Interviewer: The target is a DJ-1/PfpI domain-containing protein from Panagrolaimus.

Target sequence: MAPKVLVIAFKDVEDTELVVTVDVLRRAEIDVTVANLNDEEYFVCSRKTTIKAEALFKDILDKDFDAVIVPGTYKFYVKHLGIFCLLF

Starting minibinder: ERRRLRLTPLEDFDPFLVIFRDGSGSEAYLVLAEDEEGRRFYVLVFTRNDEEVIIRARVDFPRQ

Designer: Every structure and binding outcome here comes from prediction, not measurement.

Interviewer: What happens when the binder carries Arg21Tyr, Leu30Asp and Leu44Tyr?

Designer: Binding probably deteriorates, so the start remains the reference, our best design so far. Neither version docks convincingly, so contacts cannot explain these loop and strand swaps.

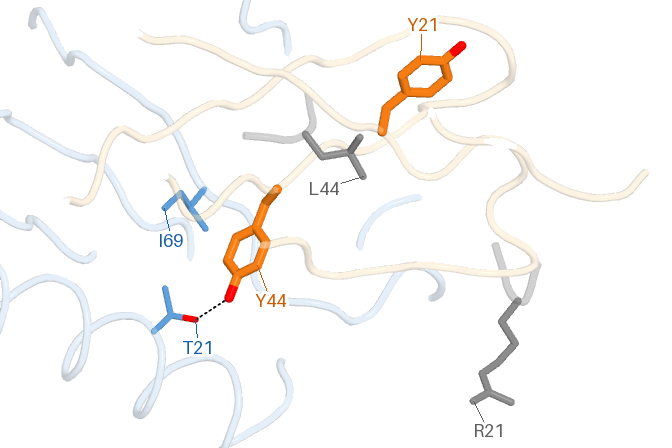
Arg21Tyr and Leu44Tyr near target Thr21 and Ile69, old binder overlaid on the new pose, with old side chains gray, new ones orange and target residues blue. Only one of the repeated predictions is pictured each time, with dashes for its possible hydrogen bonds; the discussion ignores those that don't recur across predictions.

Interviewer: Should Gly25Ile bind worse than the reference?

Designer: No, it should bind better, and it becomes the reference. The binder now has a credible pose, with Ile25 on its third strand against target Tyr77. Isoleucine plausibly offers that ring a nonpolar surface that glycine lacks.

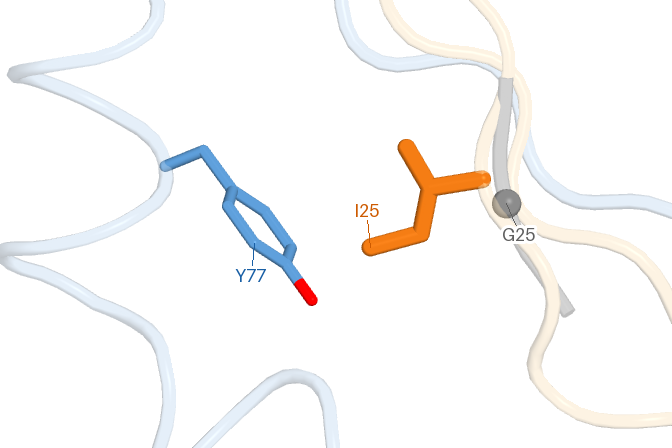
Gly25Ile beside target Tyr77.

Interviewer: Does Leu30Phe make the association less stable?

Designer: Yes, far less stable in the prediction. Leucine on the third strand rests against target Val20, whereas phenylalanine leaves no dependable pose. The rigid ring may fit poorly there.

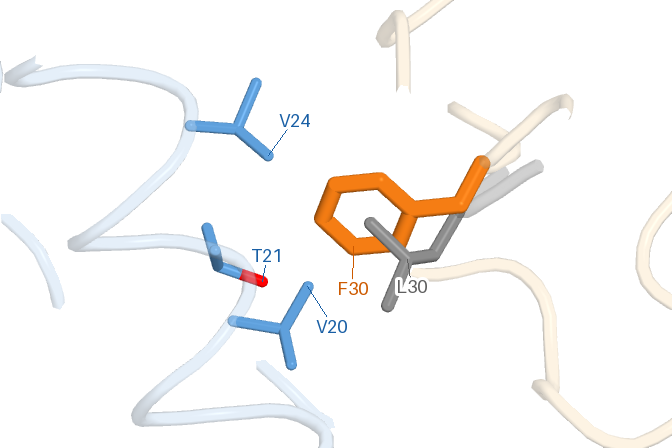
Leu30Phe with target Val20, Thr21 and Val24.

Interviewer: Where does a variant with Leu17Pro, Arg21Lys and Ala57Pro land?

Designer: Above the reference in predicted binding, so all three carry forward, sharing the credit. Pro17, on the binder's second strand, keeps the backbone hydrogen bond to target Val70 and adds packing against it. In the binder's loops, Lys21 keeps the salt bridge to target Asp64, loses the one to Asp66 and meets Phe88, while position 57 still touches target Arg27.

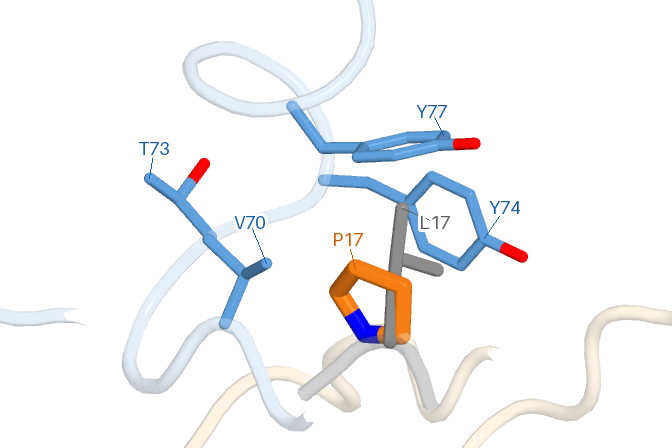
Leu17Pro with target Val70, Tyr74 and Tyr77.

Interviewer: In what direction, if any, would Phe20His move binding?

Designer: It is expected to stay put, so the reference stands. Phenylalanine on the second strand lies against target Ala67, which histidine only grazes, suggesting that this contact contributes little.

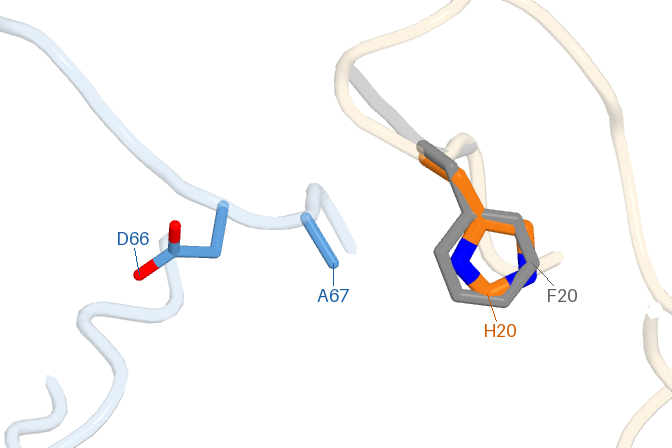
Phe20His beside target Asp66 and Ala67.

Interviewer: Would Phe20Tyr lose grip on the target?

Designer: Yes, its predicted grip loosens. Tyrosine still meets target Ala67, so the local contacts don't explain it. Elsewhere, binder Ile55 loses target Leu25, which may matter.

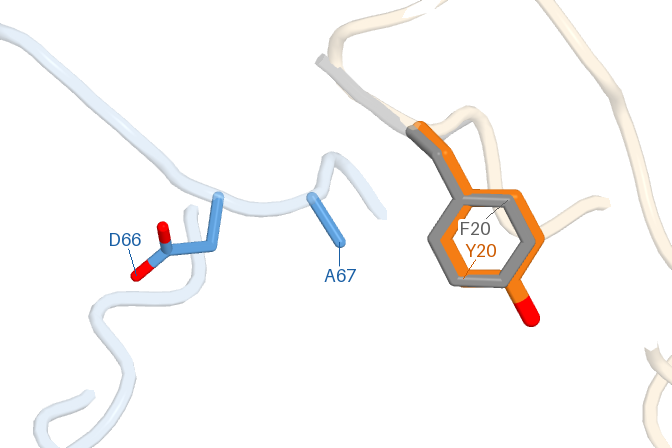
Phe20Tyr beside target Asp66 and Ala67.

Interviewer: What happens with Phe13Ile, Ile19Leu and Tyr42Asp?

Designer: Binding probably weakens. Binder loop position 13 loses target Thr16, and position 19 keeps its backbone bond but stops packing against target Val68 and Phe88. Binder Asp42 puts a charge against the target's nonpolar Val20. Any of these could contribute.

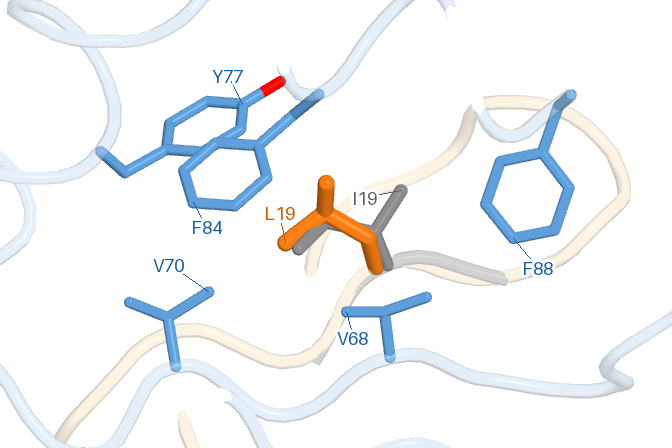
Ile19Leu with target Val68, Tyr77 and Phe88.

Interviewer: Should Phe13Ile, Glu27Lys and Pro57Phe together bind worse than the reference?

Designer: Yes, far worse, by prediction. In the reference, these positions touch target Thr16 and Glu17, Tyr74, and Arg27, respectively. The variant cannot be placed reliably, and no single swap can be blamed.

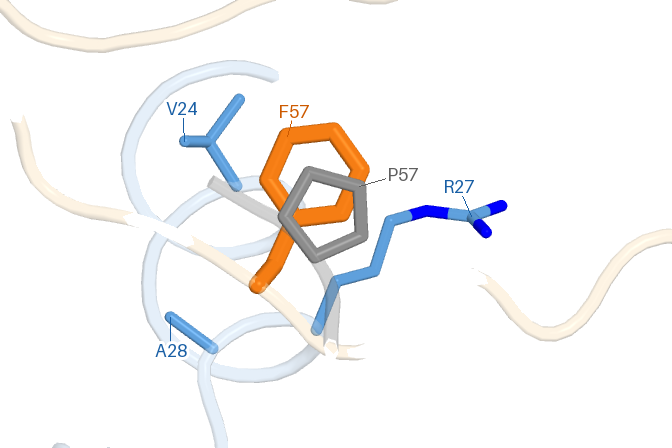
Pro57Phe with target Val24, Arg27 and Ala28.

Interviewer: Does Ile55Asn destabilize the association?

Designer: Yes, computed stability falls sharply, and no trustworthy pose remains. Isoleucine on the fifth strand nestles among target Val24, Leu25 and Ile30. Asparagine's polar amide probably finds few hydrogen-bond partners in that greasy patch.

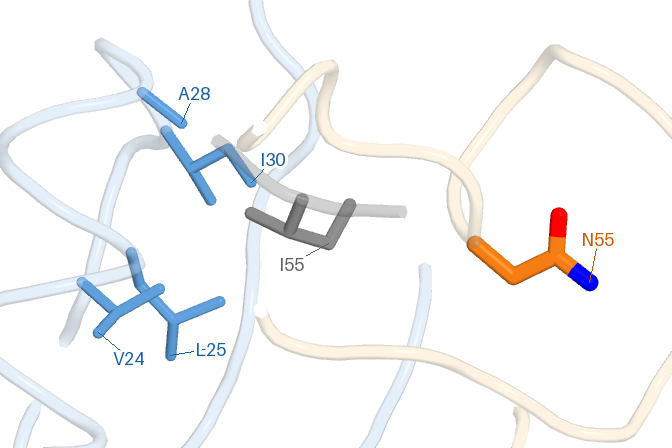
Ile55Asn overlaid on the earlier pose, with target Val24, Leu25 and Ile30.

Interviewer: Where does Ile19Arg land relative to the reference?

Designer: On par in the prediction, and it isn't kept. Arginine preserves the backbone bond and packing with target Val68. It trades contact with target Tyr77 and Phe88 for hydrogen bonds to the backbone of Phe84 and Leu87, perhaps an even exchange.

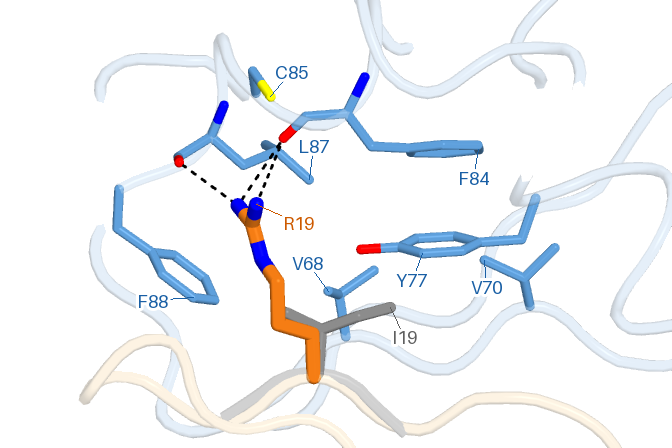
Ile19Arg with target Val68, Tyr77, Phe84, Leu87 and Phe88.

Interviewer: Which way would Lys21Glu, Ile25Leu and Glu27Asp move binding?

Designer: Predicted binding hardly moves, so the reference stays. Binder Glu21 loses the salt bridge to target Asp64 and sits near the like-charged Asp66, though their backbone bond survives. Binder Leu25 still touches target Tyr74 and Tyr77, and binder Asp27 gains a hydrogen bond to that Tyr74, possibly compensating.

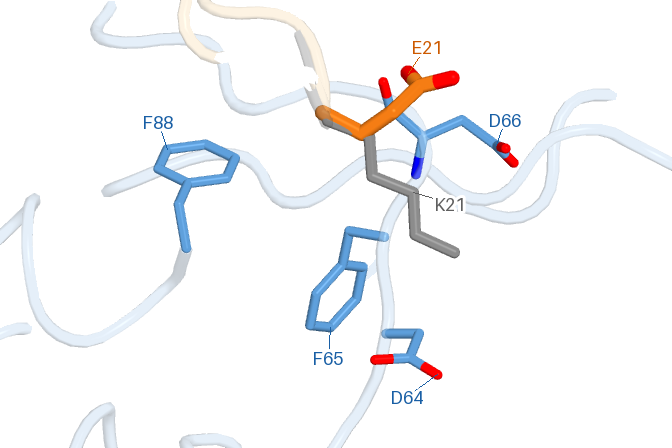
Lys21Glu with target Asp64, Asp66 and Phe88.

Interviewer: Would Phe16Gly loosen the binder's grip?

Designer: No, the modelled grip is about the same, and the reference is unchanged. The second-strand ring covers target Thr21 and Ile69 through Gly72, while glycine scarcely reaches the target. Binder Asp14 gains a backbone hydrogen bond to target Glu17 and contact with Gly72, which may offset the loss.

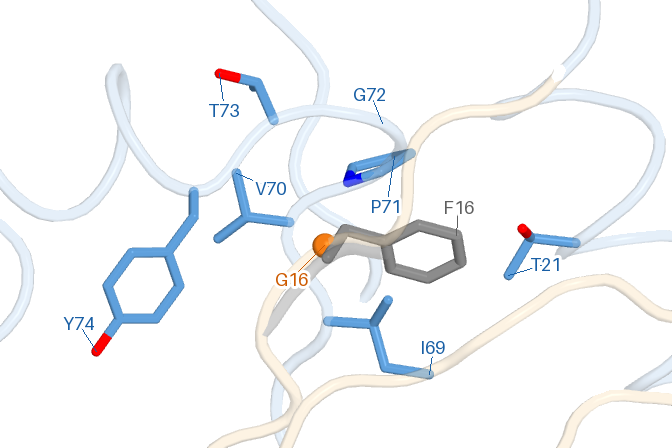
Phe16Gly with target Thr21 and Ile69 through Tyr74.

Interviewer: What happens to binding with Arg56Lys?

Designer: It probably stays level, so arginine remains. This loop residue only skims target Arg27 and Ala28, and lysine, with the same charge, skims Ala28. Little seems to be at stake.

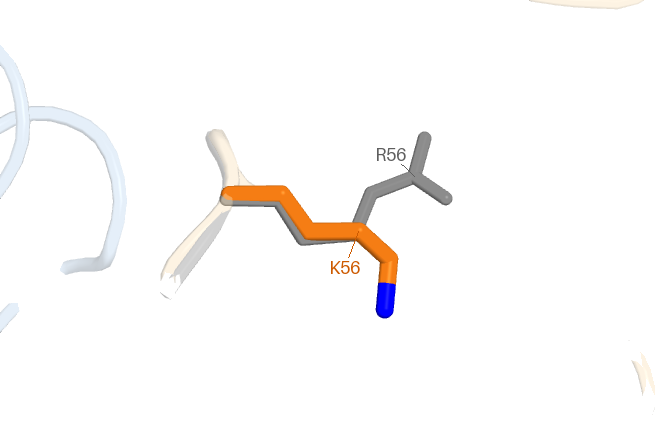
Arg56Lys, with no target residue near enough to draw.

Interviewer: Should Leu44Phe bind worse than the reference?

Designer: Yes, it is predicted to. Leucine on the fourth strand brushes target Thr21, Val24, Leu25 and Ile69. Phenylalanine presses more closely on the first two, but binder Phe16 loses target Thr21, Ile69 and Val70. The two rings may compete for space.

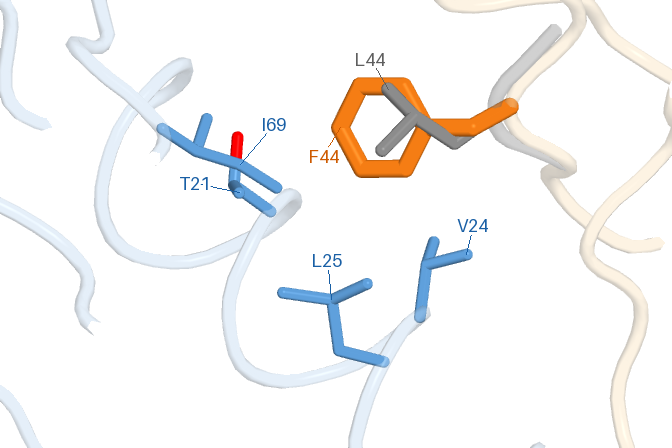
Leu44Phe with target Thr21, Val24, Leu25 and Ile69.

Interviewer: Do Pro15Phe, Pro17Tyr and Val18Tyr make the association less stable?

Designer: Yes, the expected loss is large. Binder position 15 stays peripheral, 17 keeps its backbone bond to target Val70 but loses the packing, and 18 still meets target Ile69. Their neighbors lose packing along target Val68 to Val70, so the added rings may crowd the paired strands.

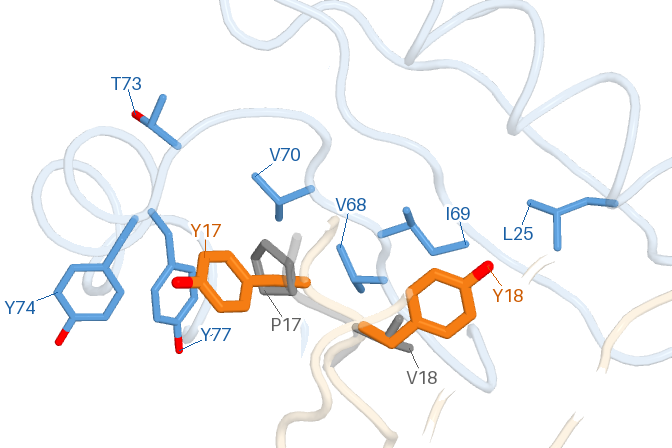
Pro17Tyr and Val18Tyr with target Ile69, Val70, Tyr74 and Tyr77.

Interviewer: Where do Phe16Trp, Leu30Phe and Ile55Leu land together?

Designer: Far below the reference, as modelled. Binder position 16 loses target Thr21 and Ile69, position 30 trades target Glu17 for Thr21, and position 55 loses target Val24 and Leu25. Leu30Phe fares badly alone in an earlier design, but its share here is unknown.

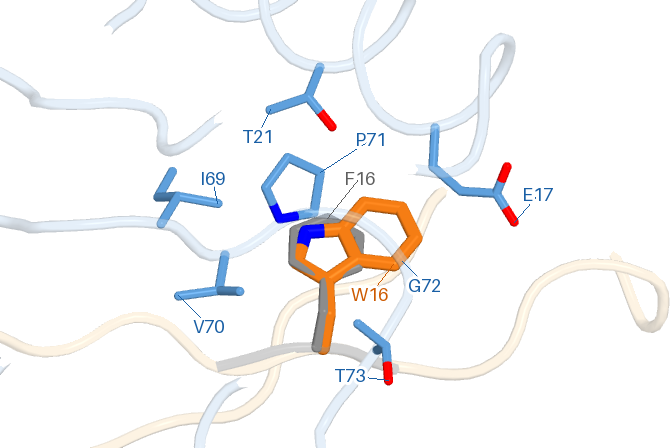
Phe16Trp with target Glu17, Thr21 and Ile69 through Thr73.

Interviewer: In what direction would Phe16Val, Val18Ile and Tyr42Leu move binding?

Designer: Upward, by prediction, making this the reference. Binder Val16 touches target Glu17, Ile69 and Pro71, binder Ile18 stays against Ile69, and binder Leu42 eases away from target Val20. Binder Leu44 now packs against target Thr21, and binder Asp14 gains a backbone hydrogen bond to target Glu17, although their negative charges sit close. Aliphatic side chains may fit better, but no swap is isolated.

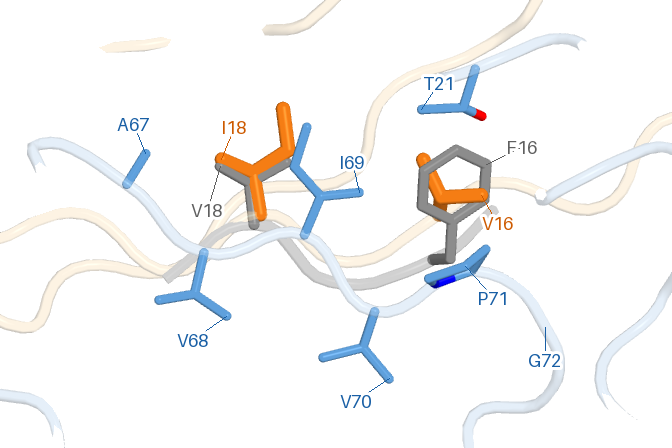
Phe16Val and Val18Ile with target Thr21 and Ala67 through Gly72.

Interviewer: Would Asp14Gln lose grip on the target?

Designer: No, its predicted grip tightens, and the swap is kept. This loop position retains its backbone hydrogen bond to target Glu17 and now packs against it too. Neutral glutamine probably helps by removing the repulsion between two carboxylates.

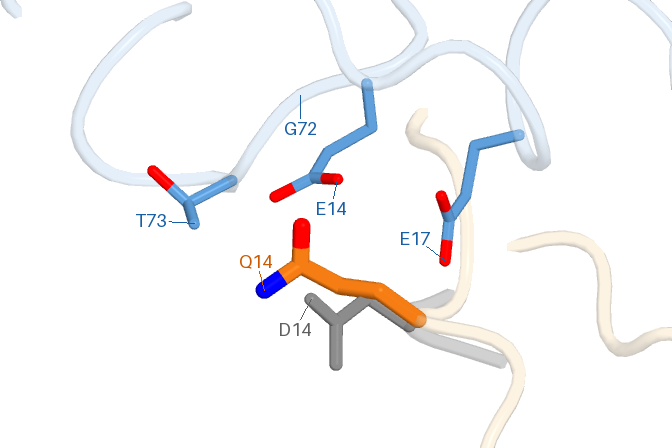
Asp14Gln with target Glu14, Glu17, Gly72 and Thr73.

Interviewer: Which design is best overall?

Designer: The one carrying Asp14Gln, Phe16Val, Leu17Pro, Val18Ile, Arg21Lys, Gly25Ile, Tyr42Leu and Ala57Pro. It is predicted to bind far better than the start, with a confidently modelled interface.

Its sequence: ERRRLRLTPLEDFQPVPIIFKDGSISEAYLVLAEDEEGRRFLVLVFTRNDEEVIIRPRVDFPRQ

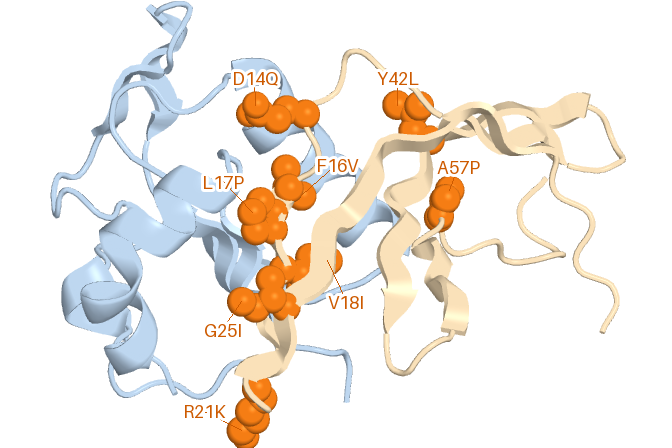
The final complex, target pale blue and binder pale orange, with side chains that differ from the start as orange spheres.

Interviewer: What does this target want from a binder?

Designer: The predictions favor a strand paired with the target's own, through backbone bonds from binder positions 17, 19 and 21 to target Val70, Val68 and Asp66. Along it they favor modest nonpolar side chains, as in binder Val16, Pro17 and Ile18. Binder Ile25 supplies packing against target Tyr77, and neutral Gln14 suits the target's acidic Glu17. Binder Lys21 and Arg58 form salt bridges with target Asp64 and Glu29, though the first appears dispensable.

Against the target's surface from Val20 to Ile30, they favor aliphatic residues: binder Leu30, Leu44 and Ile55. They disfavor phenylalanine at binder positions 30 and 44, asparagine at 55, tyrosine at 20, and aromatics introduced together at 15, 17 and 18.